Computed substitutions in a minibinder against a GGDEF domain-containing protein

The binder covers a compact patch of the target where a mostly greasy helical face meets the edge of a few strands. The helices offer aliphatic side chains, a phenylalanine and a histidine, ringed by lysines that give the rim a positive charge. The strands add two tyrosines, more aliphatic surface and some exposed backbone. The target was a GGDEF domain-containing protein from unclassified Theionarchaea; GGDEF domains are best known as the enzymes that make the bacterial signal cyclic di-GMP. Every statement about binding here comes from computed structure predictions, and nothing was measured.

Target sequence: MVIALDLDKFGDLTRKMGWTEYSPNPVTRYLSHAVADFAEIHQATILYGLDVERGTEEAQLYCSHPDMDAIVTDLETMRREIRNLSETTLSVGIAHITPDVPVKALKDFHLAKKALKESKRKGRIVVL

Starting binder sequence: SRKLEQVKEVALEAVKVLMEEDDEEEFVKLFDKTFKNAEKAKTIEEVLSVLKKHKVELEKIAKKYGKLKEYQALNKLILVLFKEILN

The starting binder was an 87-residue helical minibinder that met the target through helices 1 and 4. In the model, helix 4 carried the centre of the interface. Binder L77 lay against target L47, Y62, A105, L106 and F109, while binder L81 covered Y62, P102, A105 and L106. Binder A73 and L74 met F109, binder K76 hydrogen-bonded to the backbone of target I46, and binder E84 hydrogen-bonded to Y62. On helix 1, binder V10 and E13 met V103, and binder E21 formed a salt bridge with target K113. Each mutant below was compared with the reference, meaning the best design up to that point.

Mutant 1. The substitution L77V, in the middle of helix 4, was predicted to diminish binding greatly, and the reference was kept. L77 had touched five target residues, L47, Y62, A105, L106 and F109, joining the strand side of the site to the helical side. The mutant gave no reliable modelled placement, so its contacts could not be compared. Valine is shorter than leucine, and it may have filled this greasy site too poorly.

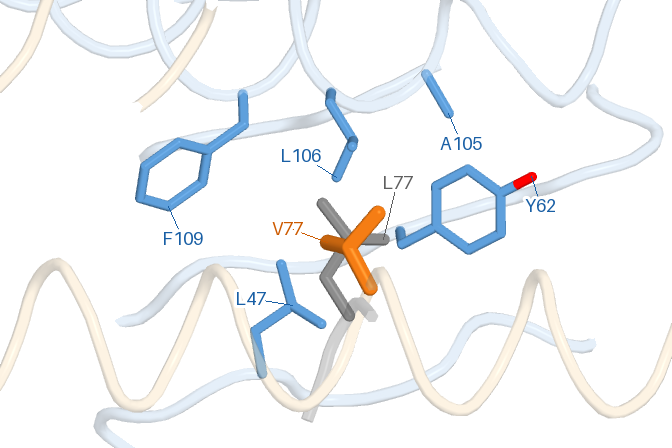
Close-up of L77V, with the old side chain in gray, the new one in orange and target residues L47, Y62, A105, L106 and F109 in blue. Dashes in these pictures mark polar contacts in a single prediction; the description keeps to bonds found in a majority of the models.

Mutant 2. The substitution L74F, one helical turn before L81, was predicted to boost binding, and it was carried forward into the reference. L74 had rested on target F109 alone, whereas F74 reached both F109 and L106. Nearby, binder E21 exchanged its salt bridge with K113 for contact with H110, and V10 and I85 both let go of P102. The larger aromatic ring probably covered more of the hydrophobic surface around F109.

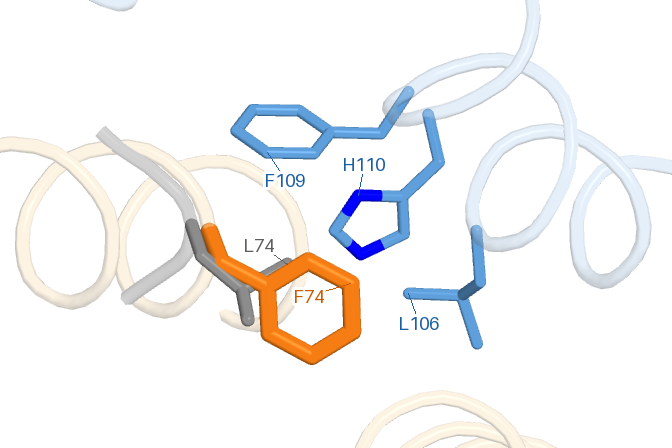
Close-up of L74F beside target residues L106, F109 and H110.

Mutant 3. With the substitution E84I, near the end of helix 4, predicted affinity was about level with the reference, which stayed unchanged. E84 had hydrogen-bonded to target Y62 and S64 while also lying against Y62. I84 gave up both hydrogen bonds and kept only the contact with Y62. Hydrophobic contact with the tyrosine may have made up for the lost polar interactions.

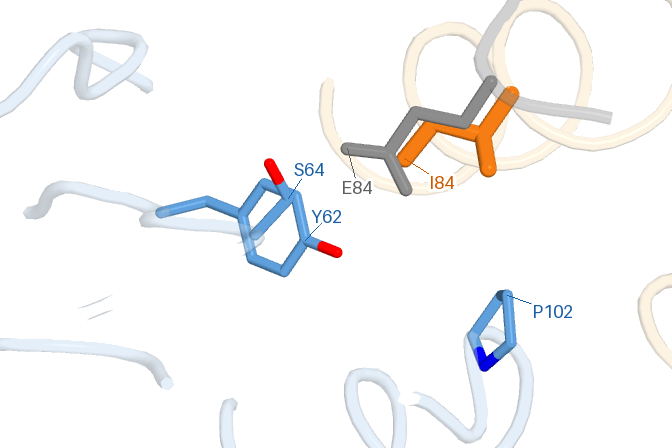
Close-up of E84I beside target residues Y62, S64 and P102.

Mutant 4. The double substitution E13W/A14W, on helix 1, made the design much less likely to bind, by the model, and neither change was kept. E13 had touched target V103 and L106; W13 touched L106 and K107 instead. A14 had met L106, but W14 found no lasting contact with the target. Elsewhere, L77 lost A105, while K76 gained T45 and I46 and I85 gained P102. Two bulky indoles side by side may have been hard to accommodate, but the pair was tested together, so the loss cannot be assigned to either one.

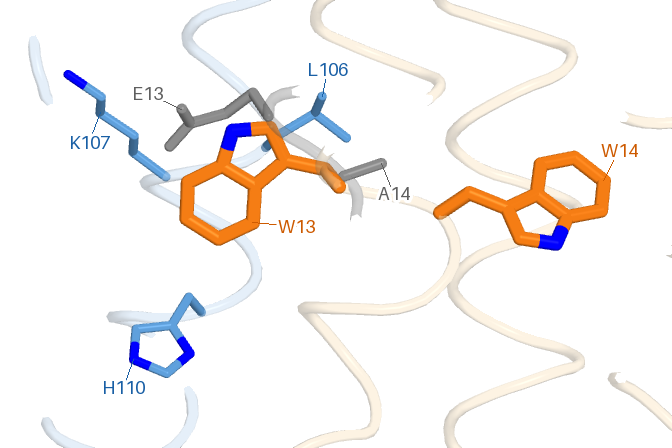
Close-up of E13W/A14W, with the old binder laid onto the new pose, beside target residues L106, K107 and H110.

Mutant 5. Predicted affinity increased with the substitution E21Q, toward the end of helix 1, and Q21 joined the reference. The change swapped a negatively charged carboxylate for a neutral amide of nearly the same size. Both side chains rested against target H110, and no other contact changed. The modelled contacts therefore do not explain the gain.

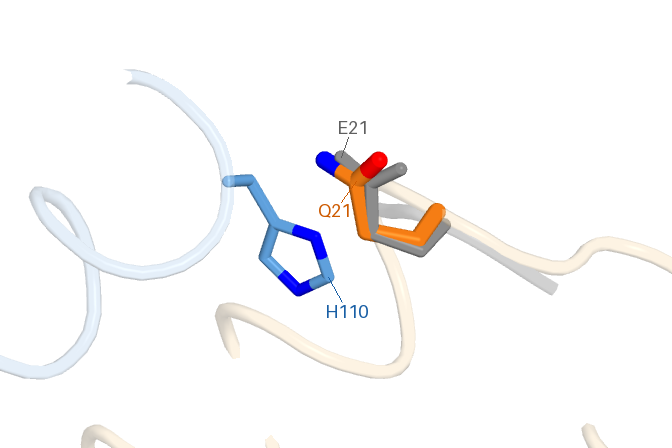
Close-up of E21Q beside target residue H110.

Mutant 6. The substitution Q21L, at the same position, was predicted to diminish binding, so Q21 stayed in the reference. L21 kept the contact with target H110, and the rest of the interface was unaltered. What disappeared was the polar end of the side chain. A likely reason is that this spot, beside a histidine and close to lysines, suits a polar group better than a greasy one.

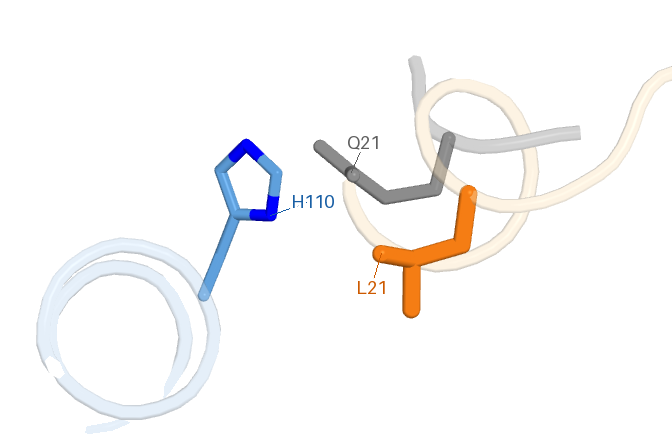
Close-up of Q21L beside target residue H110.

Mutant 7. The substitution L58S, on helix 3, was predicted to boost binding and was carried forward. Neither L58 nor S58 had any lasting contact with the target, since this helix lies away from the interface. Small shifts appeared elsewhere: binder V17 gained target K107, and binder V80 lost T45. One contact gained and one lost give no clear account of the improvement.

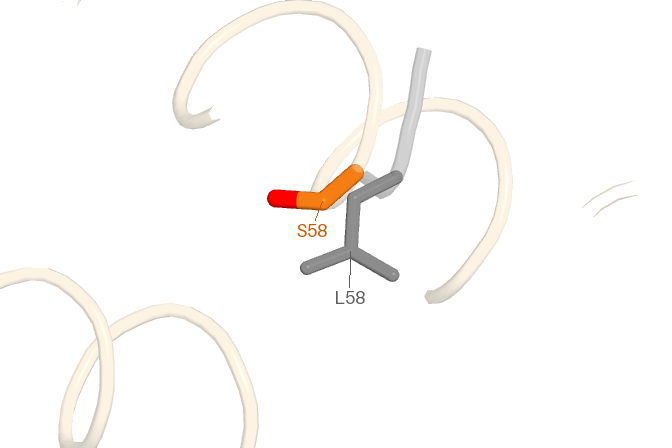
Close-up of L58S, where no target residue is close enough to be drawn.

Mutant 8. The substitution L81G, on helix 4, led to a large drop in predicted affinity, and L81 was retained. L81 had covered target Y62, P102, A105 and L106; G81 kept no more than a marginal contact with P102. Helix 1 loosened as well, with E9 losing V103 and both E13 and A14 losing L106, although V80 gained P102. Glycine has no side chain, so the simplest inference is that the hydrophobic contact made by leucine was left unfilled.

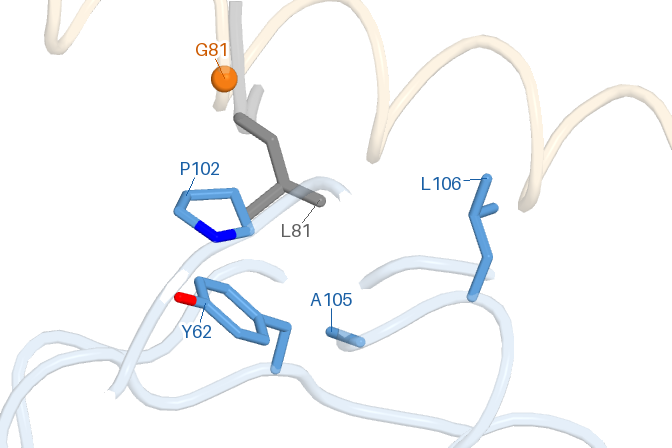
Close-up of L81G beside target residues Y62, P102, A105 and L106.

Mutant 9. The double substitution L18A/F35K, on helices 1 and 2, made the design more likely to bind, by the model, and both changes entered the reference. None of the four side chains, old or new, touched the target. The recorded shifts were, if anything, unfavourable: binder A14 lost L106, and binder K16 came close to target K104, which carries the same charge. The contacts thus leave the gain unexplained, and the two changes were never separated.

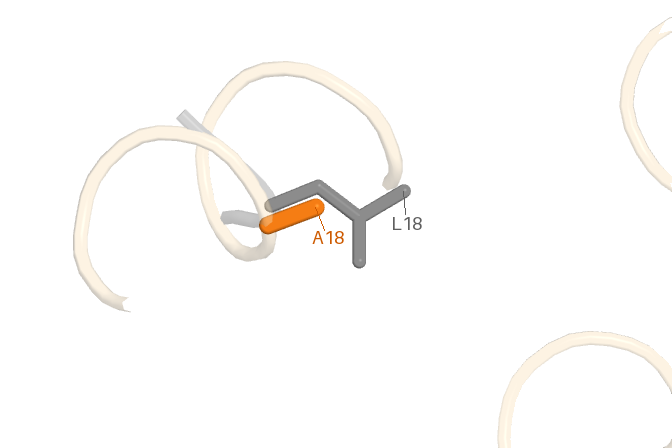
Close-up of L18A, where no target residue is close enough to be drawn.

Mutant 10. The substitution F74M was predicted to diminish binding, and F74 remained in the reference. F74 had lain against target L106 and F109; M74 kept F109, lost L106 and picked up H110. Binder V17 also gained H110, and L81 gained P102. Since the number of contacts did not fall, the loss may reflect the missing aromatic ring, which methionine's flexible chain does not replace.

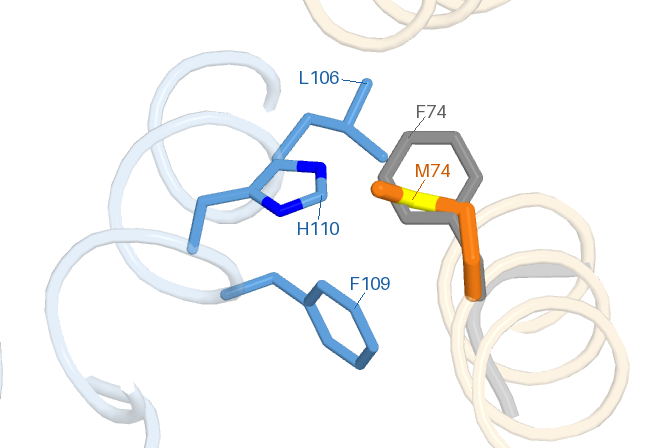
Close-up of F74M beside target residues L106, F109 and H110.

Mutant 11. The substitution L81W was predicted to diminish binding greatly, and L81 was kept. On paper the contacts looked generous: W81 held on to target Y62, A105 and L106 and added P102. More contact did not mean a better prediction here. The indole is much larger than leucine's side chain and may have been too bulky for the space between the helices.

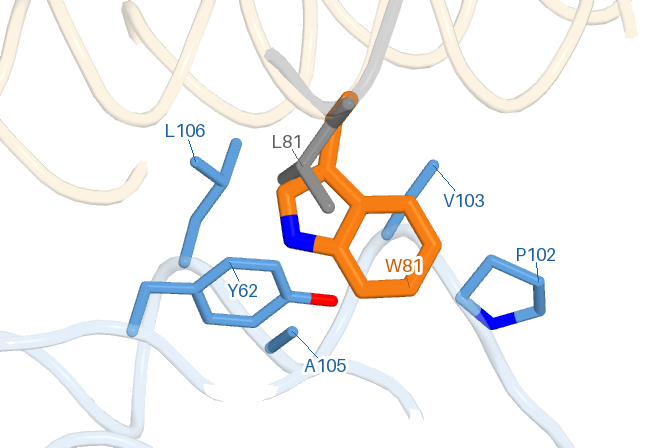
Close-up of L81W beside target residues Y62, P102, V103, A105 and L106.

Mutant 12. With the substitution L77F, predicted affinity decreased sharply, and the reference again kept L77. F77 preserved all five of leucine's contacts, L47, Y62, A105, L106 and F109, and also reached target V2. Binder E70, however, lost F109, while K16 moved away from the like charge of K104. The flat ring is bigger than leucine's side chain, and it probably fitted this crowded position less well.

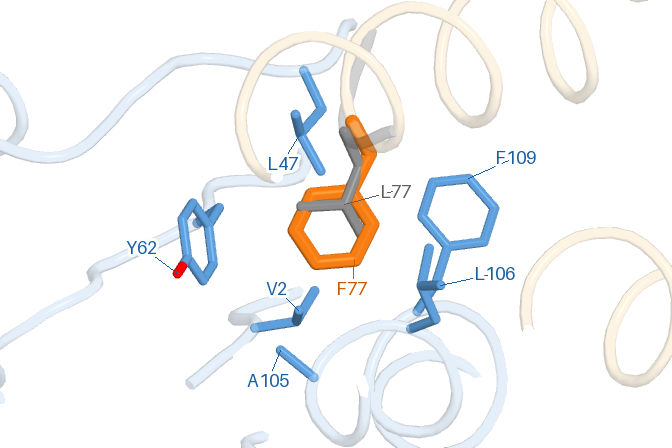
Close-up of L77F beside target residues V2, L47, Y62, A105, L106 and F109.

Mutant 13. The substitution F74D made the design less likely to bind, by the model, and was not carried forward. F74 had touched target L106 and F109, but D74 touched F109 only. Binder E70 lost F109 as well, though V17 gained H110. A short, charged side chain is a poor stand-in for an aromatic ring against hydrophobic surface, which would account for the decline.

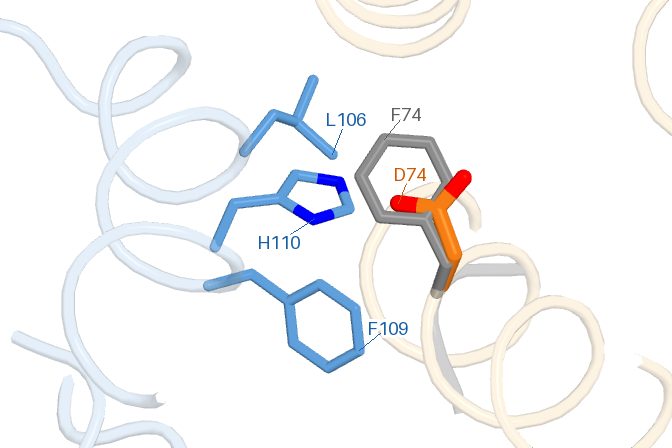
Close-up of F74D beside target residues L106, F109 and H110.

Mutant 14. The substitution E13K, on helix 1, was predicted to diminish binding, and E13 was kept. In the reference, E13 lay against target V103 and L106 and formed a salt bridge with K104. K13 still touched V103 and L106, but it lost the salt bridge and sat near K107, a residue of like charge. Binder A14 gained L106, L81 gained P102 and K16 drew away from K104, while V17 lost K107. Reversing the charge beside target lysines is the likeliest cause.

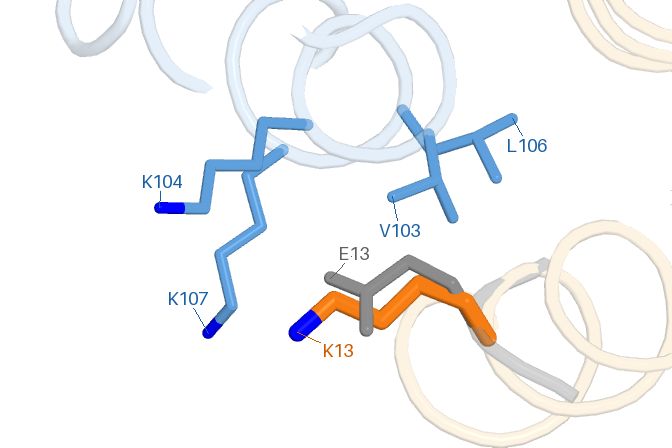
Close-up of E13K beside target residues V103, K104, L106 and K107.

Mutant 15. The substitution A73E, on helix 4, caused a large fall in predicted affinity, and A73 stayed. A73 had nestled against target L47, Y48 and F109; E73 lost L47 but formed a salt bridge with K113. Other polar contacts rearranged: binder E13 switched its salt bridge from K104 to K107, and binder K69 formed one with target E58. L81 gained P102, V10 lost V103, and K16 was no longer near K104. The new salt bridges evidently did not compensate, perhaps because a long charged side chain suits this small hydrophobic spot badly.

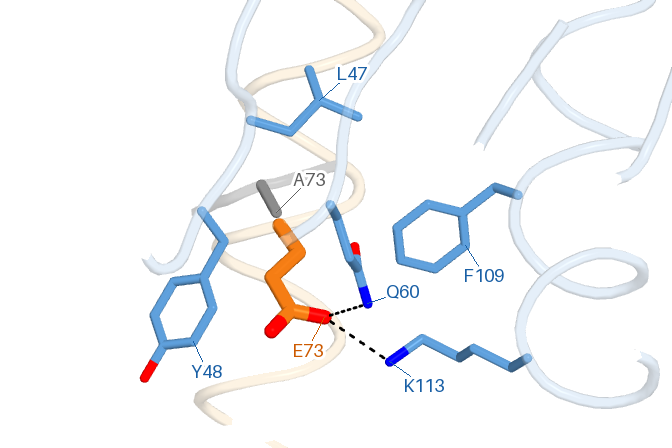
Close-up of A73E beside target residues L47, Y48, Q60, F109 and K113.

Mutant 16. The substitution Q21E, which restored the starting residue, left predicted affinity roughly where it was, and the reference kept Q21. E21 touched target H110 just as Q21 did, and the only recorded shift was that binder K16 moved out of range of K104. The earlier advantage of glutamine over glutamate was therefore not echoed in this later background. Both side chains are polar and similar in size, which may be why either was tolerated.

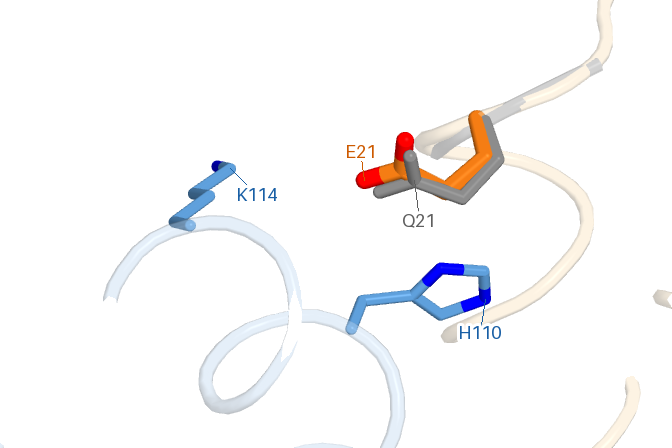
Close-up of Q21E beside target residues H110 and K114.

Mutant 17. The substitution K76R, on helix 4, brought little change in predicted affinity, and K76 was retained. Lysine and arginine behaved alike, each side chain hydrogen-bonding to the backbone of target I46 and lying against L47. Binder V10 lost V103, and K16 moved away from K104. Both residues are long and positively charged, so arginine could plausibly do the same job.

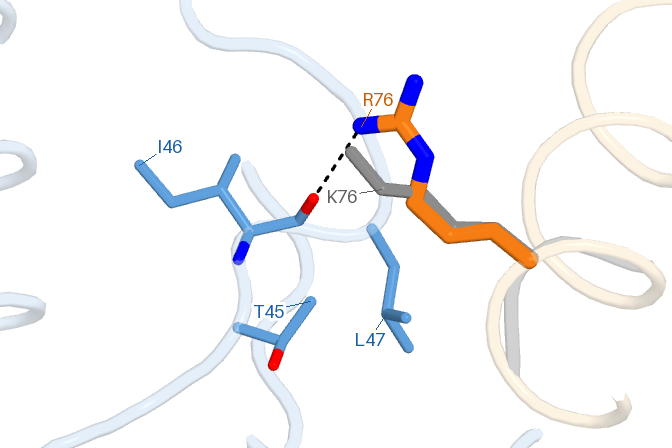
Close-up of K76R beside target residues T45, I46 and L47.

The best design overall was the reference carrying L18A, E21Q, F35K, L58S and L74F, and its predicted affinity was far higher than that of the starting binder.

Final binder sequence: SRKLEQVKEVALEAVKVAMEQDDEEEFVKLFDKTKKNAEKAKTIEEVLSVLKKHKVESEKIAKKYGKLKEYQAFNKLILVLFKEILN

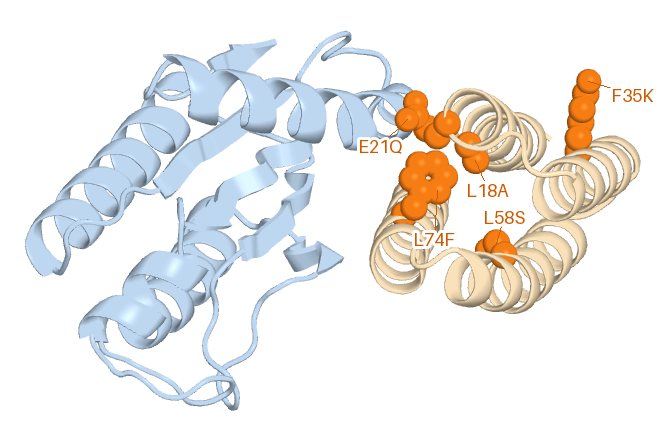
The whole final complex, with the target in pale blue, the binder in pale orange and the side chains that differ from the start shown as orange spheres.

What this target wants from a binder, as far as the predictions go, is a well-fitted hydrophobic strip on helix 4 with polar groups around it. They favor leucine at positions 77 and 81, against target Y62, A105 and L106: at 77 both valine and phenylalanine cost a great deal, as did glycine and tryptophan at 81. They favor phenylalanine at 74, facing L106 and F109, over leucine, methionine or aspartate. At 73, small alanine was strongly preferred to glutamate beside L47, Y48 and F109.

Around that strip, charge and polarity mattered more. Position 13 favored glutamate near target K104 and K107, and lysine there was worse. Tryptophan at 13 was tried only together with tryptophan at 14, so that result speaks against the pair and not against either alone. Position 21, against H110, favored a polar side chain over leucine, while the choice between glutamine and glutamate remained unsettled. Position 76 accepted lysine or arginine to reach the backbone of I46, and position 84 accepted glutamate or isoleucine against Y62.

The predictions advise against oversized side chains at 77 and 81, a charge at 73 or 74, and added positive charge at 13. They also warn against judging a substitution by its contacts alone, since L77F and L81W each gained a contact and still fared much worse. Finally, L58S and the pair L18A/F35K improved the predictions without touching the target, so residues away from the interface deserve testing too, even though the reason for those gains is unknown.